Designing an antibody against nitrogen regulatory protein P-II

A largely helical surface that mixes charged and nonpolar side chains poses a chemical problem: a binder has to cover the greasy patches while compensating each polar group for the water it loses. The target here, nitrogen regulatory protein P-II 1/P-II 2 from Streptacidiphilus, presents such a surface.

Target sequence: MKLITAVLPASGFERVHEALRTLGIPGVTVTTVFARGVGPAHDEVYRGTRRRVELQPAVRLDLVTPDADAPDIVHVIAVAGVRGSIWVTPVERVVRIRTREWGETAL

Starting antibody Fv: VH: DVKLVESGGGLVKLGGSLKLSCAASGFTLSEFVMSWVRQTPEKRLELVAVIYQSERLKYYPDTVKGRFTISRDNAQNTLYLQMSSLKSEDTALYYCARIDTEETDGFDYWGQGTTLTVSS VL: DVVMTQTPLSLPVSLGDQASISCRSSQSLLSSYGDNLLHWYLQKPGQSPKLLIYKASNRFSGVPDRFSGSGSGTDFTLKISRVEAEDLGVYFCSQSIGVPYTFGGGTKLEIK

Computed backbone of the complex, before any changes:
Amino acid sequence: MKLITAVLPASGFERVHEALRTLGIPGVTVTTVFARGVGPAHDEVYRGTRRRVELQPAVRLDLVTPDADAPDIVHVIAVAGVRGSIWVTPVERVVRIRTREWGETAL
Amino acid sequence: DVKLVESGGGLVKLGGSLKLSCAASGFTLSEFVMSWVRQTPEKRLELVAVIYQSERLKYYPDTVKGRFTISRDNAQNTLYLQMSSLKSEDTALYYCARIDTEETDGFDYWGQGTTLTVSS
Amino acid sequence: DVVMTQTPLSLPVSLGDQASISCRSSQSLLSSYGDNLLHWYLQKPGQSPKLLIYKASNRFSGVPDRFSGSGSGTDFTLKISRVEAEDLGVYFCSQSIGVPYTFGGGTKLEIK
């Protein structure tokens, strides 16, 4: 099993989410984050002080998938996205809490 | 020497079923994203189905979802399209087409096509 | 769905002329890899479509250098520097940024 993680600018998320939905990917977790390198740094005025803002709002997407599916899903995310990063982490065990099913049947 | 040869087209009545085949040679089917694309009598091209390298991952447009099934036989290097509940709008020339996700991301090779005619 | 709009629908030319075909998409075709996922196909009379240009500007294997593609984002152009008789047929653009992959309506290149 693999965990696929993507960090994307918010403007690129909807196309990626739609692509995954149309492929029937069962579970996708979405988290709002701040990330450096997803957009240009800029200056803001806060309480009269100029500050360099390097952390930008971004979306983190996580999904677990069988090993065989991971290359195709990474490609789909990369194609549908505008920019960002994707990484893949091995997952030792997946268990569905309600049914106690393991592996691919837990998804 | 990439070659794709479709077969199995014909005349079918409304609500009928038909299975198309695409014999591939010169490459291994399971290493590529494979698709069916149809050309309507008005000459418009429409994606009908996609099967990814992981054969679990498939895509169907809403117009055929639930009626068409794409599949492949890796041992015979053959792609299939099972069609059921056929409608008059399914009348078209059906092409098998390959997608190389590592190079083109487009339909880089096409077969000659096989014709489906759905009669009332 | 990404809508692909081609202009013109018909392009009459004399042999040796330059030809230019436009394709516009309803969404940006720029991928996170930096590629514009816009492709050009030629369907000669009685034949299946064949890939000419992939990722906006790359000629596919065996395609003559009189074919060139350009553009980015939503606006793309296919140019033929000197039209030959073998270039006649219907040209299609397509996108592969998202499923369903969609095609333009076609441009028929024909003799005046």

H: and L: mark the binder's heavy and light chains, and residues without a prefix belong to the target. Numbering is sequential along each chain. All structures and outcomes here are computed predictions, plausible but untested by experiment. Each variant is made from and compared with the baseline, the best design so far.

1. Q: In CDR-H2, H:Tyr52 lies against Leu23, Asp72 and Val76, while H:Ser54 hydrogen-bonds to Asp69 and, through its backbone, to Asp72. What follows from changing H:tyrosine 52 to phenylalanine and H:serine 54 to methionine? A: A predicted loss, with no reliable placement of the antibody. Removing the hydroxyls near acidic residues may be costly, but neither substitution can be blamed alone.

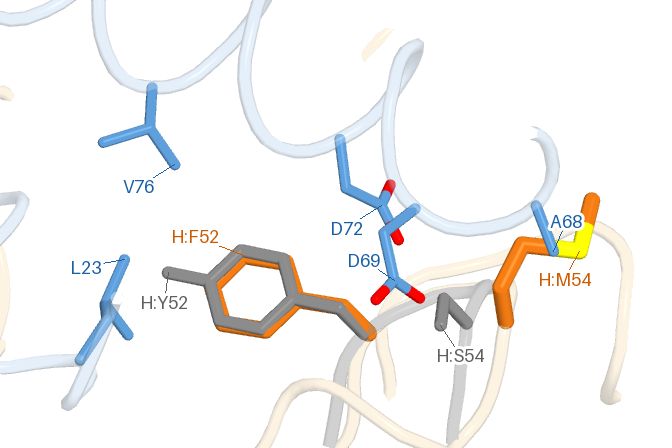
H:tyrosine 52 to phenylalanine and H:serine 54 to methionine, with old side chains gray, new ones orange and target residues, including Leu23, Asp69 and Asp72, blue. Throughout, dashed lines are the polar contacts of just the one model drawn; the text follows the consensus of the predictions, so the two can differ.

2. Q: H:Leu57 rests against Asp69, Asp72 and Ile73. What does changing H:leucine 57 to threonine do? A: The modelled interaction gets weaker, and the binding geometry becomes uncertain. A shorter, more polar side chain probably covers Ile73 less well.

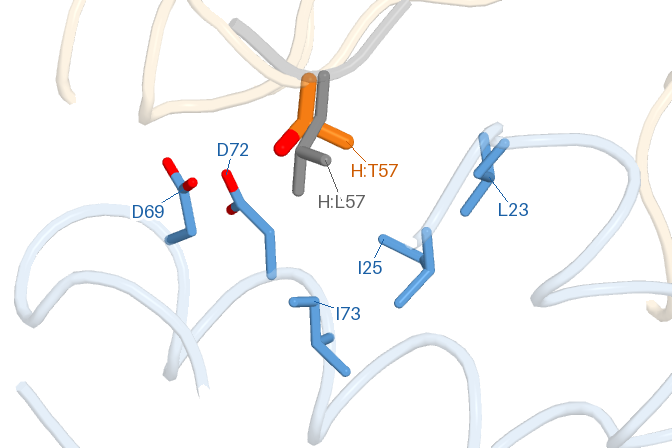
H:leucine 57 to threonine, with Asp69, Asp72 and Ile73.

3. Q: L:Ser96, in CDR-L3, only grazes Val79. How does L:serine 96 to arginine fare? A: Predicted binding is about level, so serine stays. Arginine merely brushes His75 and Val79, and the backbone hydrogen bond from L:Leu30 to Arg15 disappears. The added charge seems to find no partner.

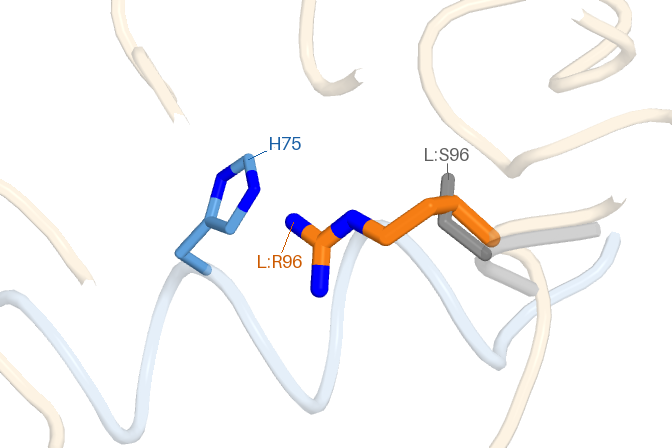
L:serine 96 to arginine, with His75.

4. Q: H:Arg56, in CDR-H2, touches Pro66 and forms a salt bridge with Asp69. What comes of changing H:arginine 56 to isoleucine? A: The result is a predicted loss. No dependable complex emerges, but a branched hydrocarbon is plausibly a poor neighbour for the Asp69 carboxylate.

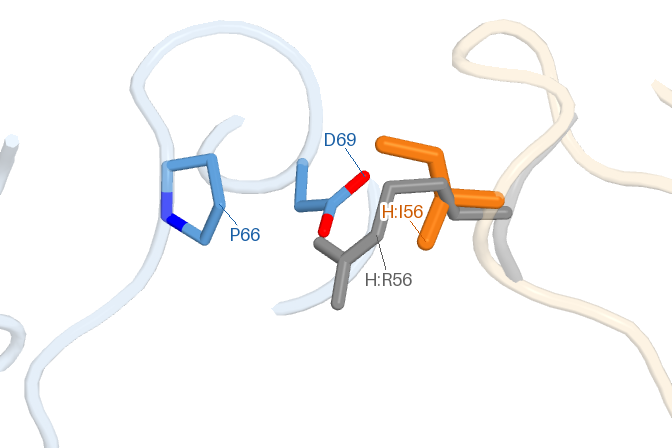
H:arginine 56 to isoleucine, with Pro66 and Asp69.

5. Q: H:Ser54 sits against Asp69, bonding to it and to Asp72. What about H:serine 54 to asparagine? A: This weakens the modelled interaction and leaves the antibody's position unresolved. Asparagine can also form hydrogen bonds, so serine's small size may matter as well as its polarity.

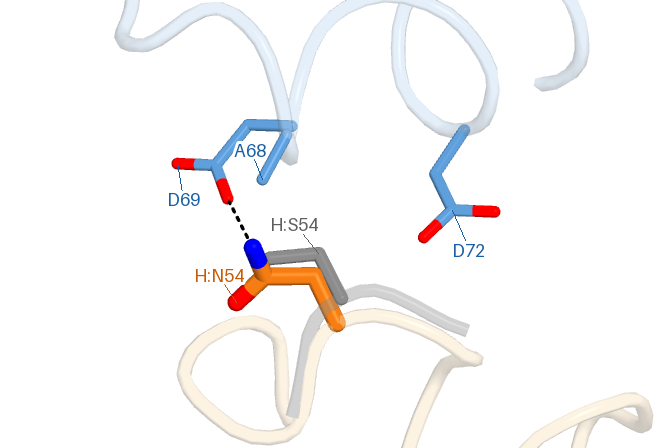
H:serine 54 to asparagine, with Ala68, Asp69 and Asp72.

6. Q: L:Ser28, in CDR-L1, makes a backbone hydrogen bond to Arg15. What is the effect of L:serine 28 to alanine? A: The prediction hardly moves, and the baseline stands. Alanine keeps the bond, as expected for a contact that needs no side chain.

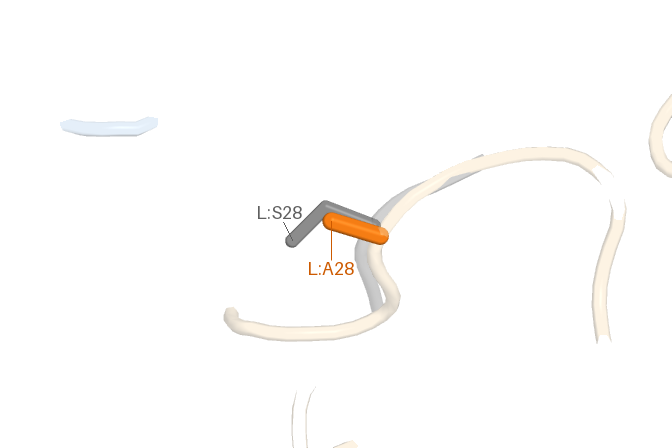
L:serine 28 to alanine, with no target residue near enough to show.

7. Q: H:Val33, in CDR-H1, has no consistent contact with the target. What happens on changing H:valine 33 to tryptophan? A: A large predicted gain makes this the new baseline. Tryptophan hydrogen-bonds to Asp72 and lies against Asp72, His75 and Val76, while H:Tyr52 gives up Val76. The indole apparently spans a gap that valine cannot, offering an NH to the acid and a broad face to the helix.

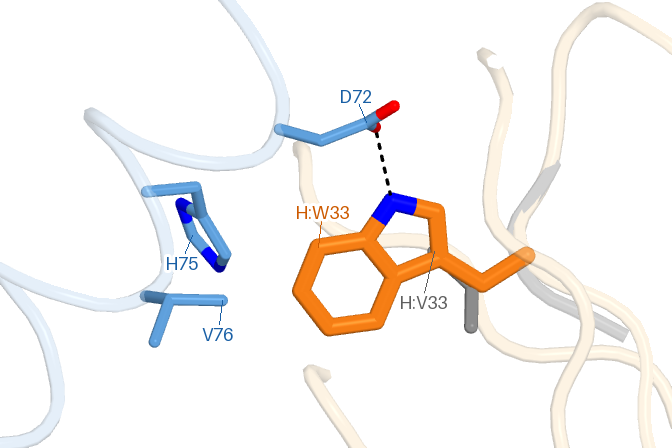
H:valine 33 to tryptophan, with Asp72, His75 and Val76.

8. Q: H:Leu57 still meets Asp69, Asp72 and Ile73. How does H:leucine 57 to proline compare? A: It brings a predicted loss. Proline reaches only Asp69. H:Ser54 gains a hydrogen bond to Asp72 and L:Val99 meets Ala19, but CDR-L1 loses contacts with Arg15, Ala78 and Gly81. Uncovering Ile73 and constraining the loop may shift the whole antibody.

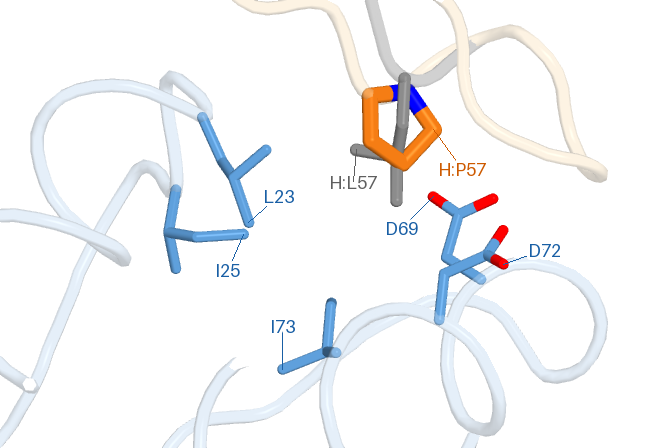
H:leucine 57 to proline, with Asp69, Asp72 and Ile73.

9. Q: In this baseline, H:Arg56 touches Pro66 and pairs with both Asp69 and Glu104. What does H:arginine 56 to serine do? A: The modelled interaction holds steady, and arginine is retained. Serine replaces the salt bridges with a hydrogen bond to Asp69. Set beside isoleucine, tried on an earlier baseline, this suggests that a polar partner matters more than a positive charge.

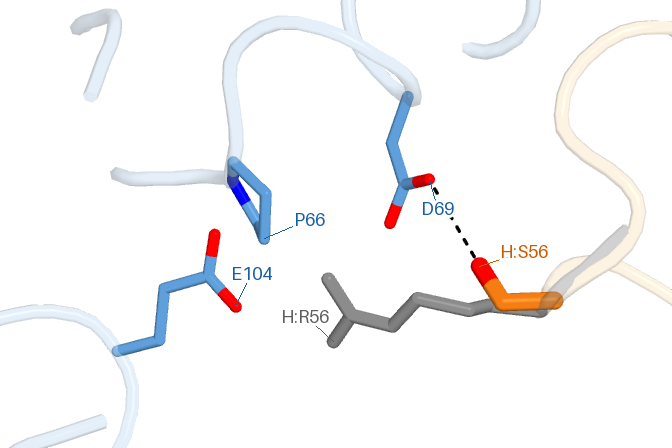
H:arginine 56 to serine, with Pro66, Asp69 and Glu104.

10. Q: H:Tyr52 now contacts Leu23 and Asp72. What results from H:tyrosine 52 to tryptophan? A: The modelled interaction gets much weaker. Tryptophan touches the same residues, but L:Ser32 loses its backbone bond with Ala78 and its packing against Gly81, and L:Leu37 leaves Val79. The larger ring may lever the light chain out of position.

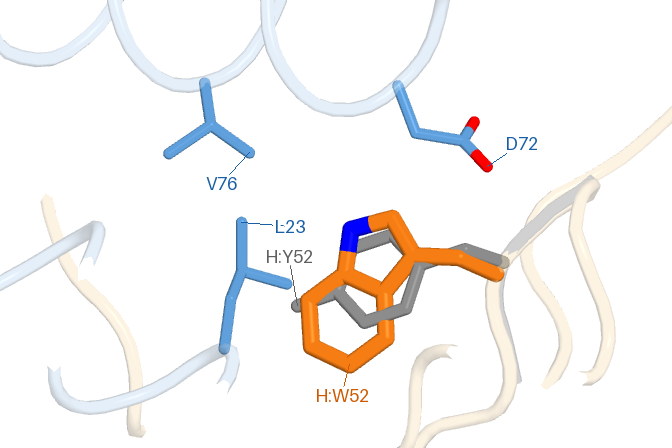
H:tyrosine 52 to tryptophan, with Leu23, Asp72 and Val76.

11. Q: H:Tyr52 lies against Leu23 and Asp72, and H:Gln53 bonds to Asp72 through its backbone. What about H:tyrosine 52 to leucine together with H:glutamine 53 to arginine? A: The pair yields a predicted gain, and both enter the baseline. Leucine keeps tyrosine's contacts, while arginine keeps the backbone bond and adds packing and a salt bridge with Asp72. H:Ser54 loses its packing against Asp69 and its backbone bond to Asp72, and H:Leu57 leaves Asp72. The charge pair and the reduced bulk could each help, but their shares cannot be separated.

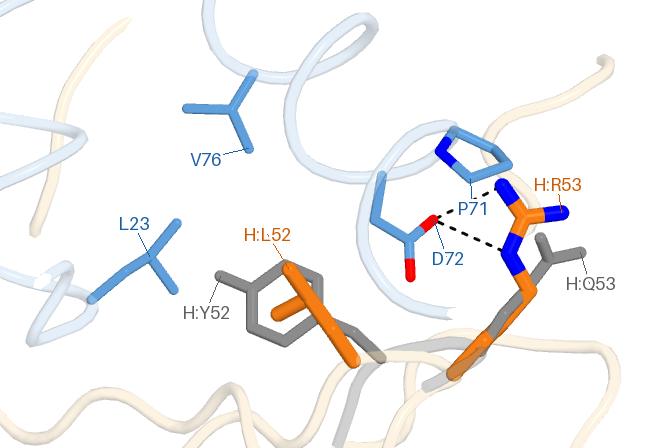
H:tyrosine 52 to leucine and H:glutamine 53 to arginine, with Leu23, Pro71 and Asp72.

12. Q: H:Trp33 hydrogen-bonds to Asp72 and covers Asp72, His75 and Val76. How does H:tryptophan 33 to histidine fare? A: The modelled interaction weakens. Histidine preserves the Asp72 contacts but misses His75 and Val76, although H:Ser54 now packs against Asp69 and L:Val99 against Ala19. Tryptophan's value therefore seems to depend on covering the helix as well as bonding to it.

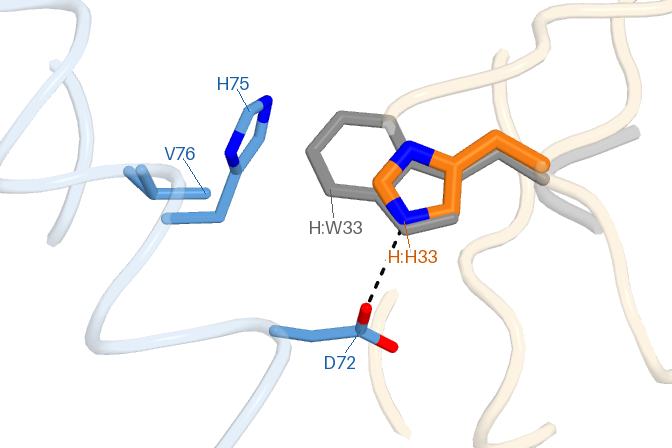
H:tryptophan 33 to histidine, with Asp72, His75 and Val76.

13. Q: H:Leu57 now rests on Asp69 and Ile73. What comes of H:leucine 57 to isoleucine? A: There is no clear predicted change, so leucine stays. Isoleucine keeps these contacts and takes over Leu23 from H:Leu52, while H:Ser54 meets Ala68. Unlike threonine or proline, it matches leucine's nonpolar bulk, which is probably what this spot needs.

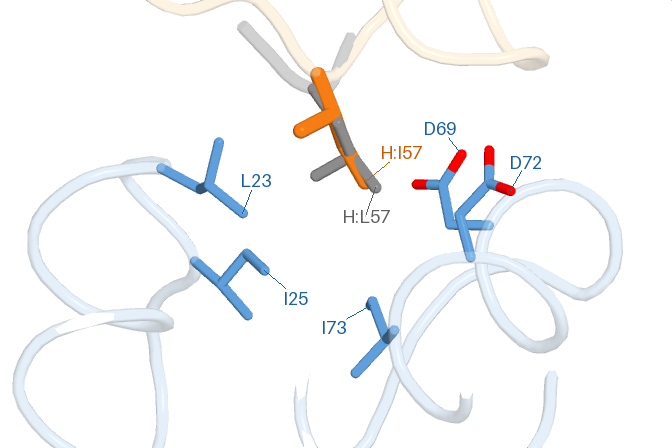
H:leucine 57 to isoleucine, with Leu23, Asp69 and Ile73.

14. Q: L:Val99, in CDR-L3, sits against Thr22. What is the effect of L:valine 99 to threonine? A: Modelled binding is much the same, and valine remains. The similarly shaped threonine only skims Ala19 and Thr22, suggesting that close nonpolar packing here contributes little.

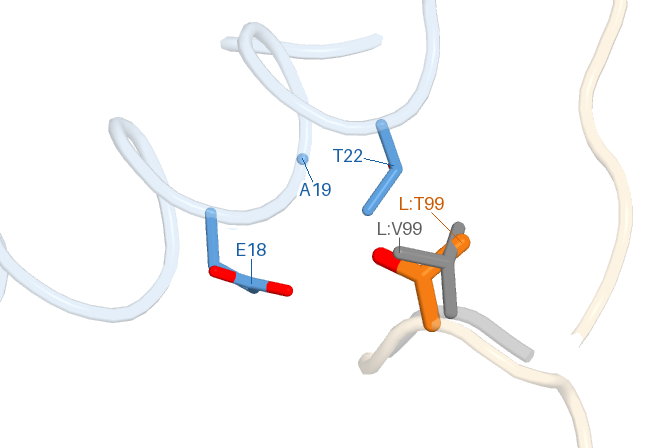
L:valine 99 to threonine, with Glu18, Ala19 and Thr22.

15. Q: H:Thr101, in CDR-H3, leans on His75. What does H:threonine 101 to serine do? A: It is roughly neutral in the prediction and is not carried forward. Serine makes a backbone hydrogen bond to His75, while L:Tyr33 gains contact with His75 and L:Val99 with Glu18. These may offset the packing lost with the methyl group.

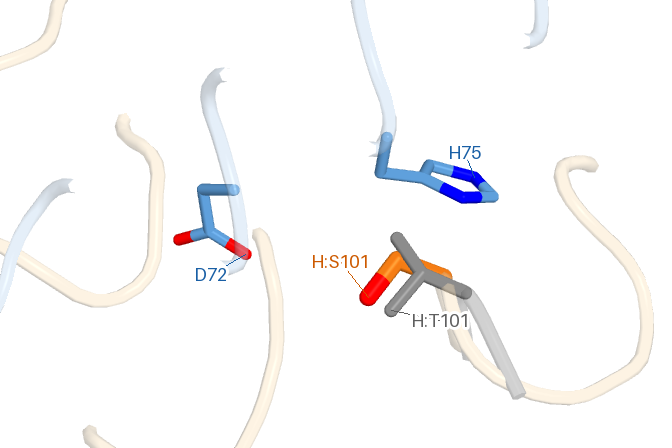
H:threonine 101 to serine, with Asp72 and His75.

16. Q: H:Arg53 holds Asp72 by a salt bridge, packing and a backbone bond, and H:Thr101 touches His75. What follows from H:arginine 53 to tyrosine plus H:threonine 101 to tyrosine? A: A large predicted loss. The tyrosines keep those contacts except the salt bridge. H:Ser54 regains contacts with Asp69 and Asp72 and L:Val99 meets Ala19, but L:Ser32 loses its backbone bond with Gly81. Lost charge pairing, added bulk or both could be responsible.

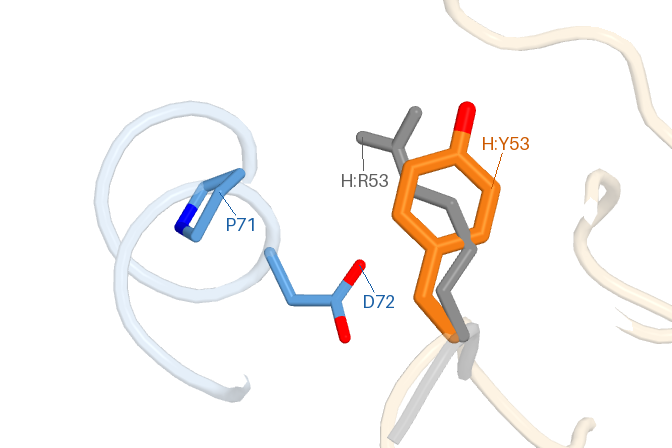
H:arginine 53 to tyrosine, with Pro71 and Asp72.

17. Q: L:Pro100, in CDR-L3, makes no lasting contact with the target. How does L:proline 100 to histidine compare? A: The modelled interaction gets stronger, and histidine joins the baseline. It has no stable target contact either, so the effect appears indirect. L:Ser32 gains packing against Ala78 and hydrogen bonds to the backbone of Gly81 and Val82, while L:Ile97 leaves Val79. Replacing a rigid proline may let the light-chain loops settle differently.

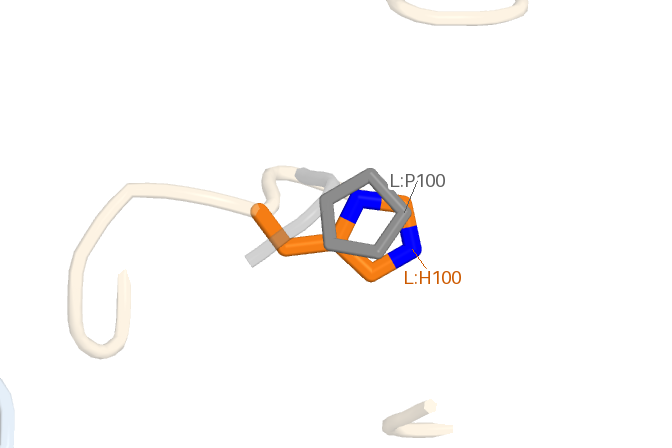
L:proline 100 to histidine, with no target residue near enough to show.

18. Q: L:Leu37, in CDR-L1, contacts Val79. What happens with L:leucine 37 to glutamine? A: Predicted binding is essentially unchanged, and leucine is kept. Glutamine still touches Val79, L:Ile97 returns to it, and L:Tyr33 leaves His75. Glutamine's methylene groups may supply enough nonpolar surface.

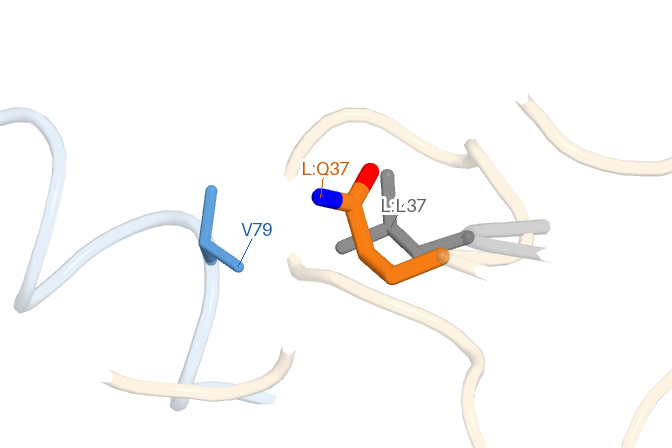
L:leucine 37 to glutamine, with Val79.

The best design is variant 17, a large predicted gain over the start, with a confidently modelled interface. It carries H:valine 33 to tryptophan, H:tyrosine 52 to leucine, H:glutamine 53 to arginine and L:proline 100 to histidine.

Final sequence: VH: DVKLVESGGGLVKLGGSLKLSCAASGFTLSEFWMSWVRQTPEKRLELVAVILRSERLKYYPDTVKGRFTISRDNAQNTLYLQMSSLKSEDTALYYCARIDTEETDGFDYWGQGTTLTVSS VL: DVVMTQTPLSLPVSLGDQASISCRSSQSLLSSYGDNLLHWYLQKPGQSPKLLIYKASNRFSGVPDRFSGSGSGTDFTLKISRVEAEDLGVYFCSQSIGVHYTFGGGTKLEIK

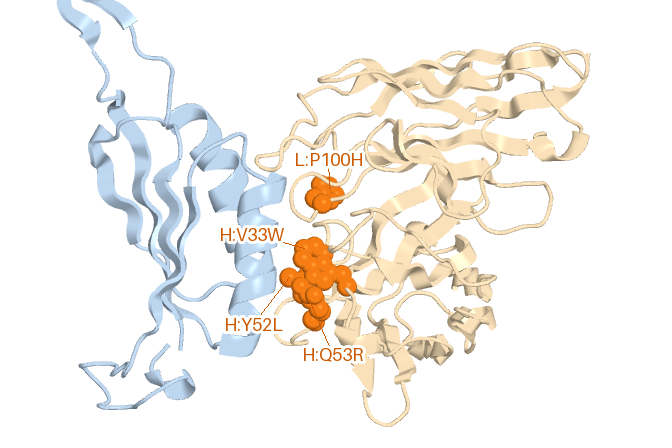
The final complex, with the target pale blue, the binder pale orange and side chains that differ from the start as orange spheres.

The predictions favor a binder that covers the helix around Asp72, His75 and Val76 while giving the nearby acids polar partners. Tryptophan at H:33 does both and is the clearest single gain. Leucine at H:52 and arginine at H:53 are favored as a pair, covering Leu23 and pairing with Asp72. Around Asp69 and Ile73, the preference is for a small serine at H:54, a hydrogen-bond donor at H:56, and leucine or isoleucine at H:57.

On the light chain, the predictions favor keeping L:Ser32 against the target backbone from Ala78 to Arg83, an arrangement that histidine at L:100 seems to assist. L:28, L:37, L:96, L:99 and H:101 each tolerate the single substitution tried. The choices to avoid are tryptophan at H:52, a smaller residue at H:33, a larger one at H:54, isoleucine at H:56, threonine or proline at H:57, and tyrosines at H:53 and H:101 together.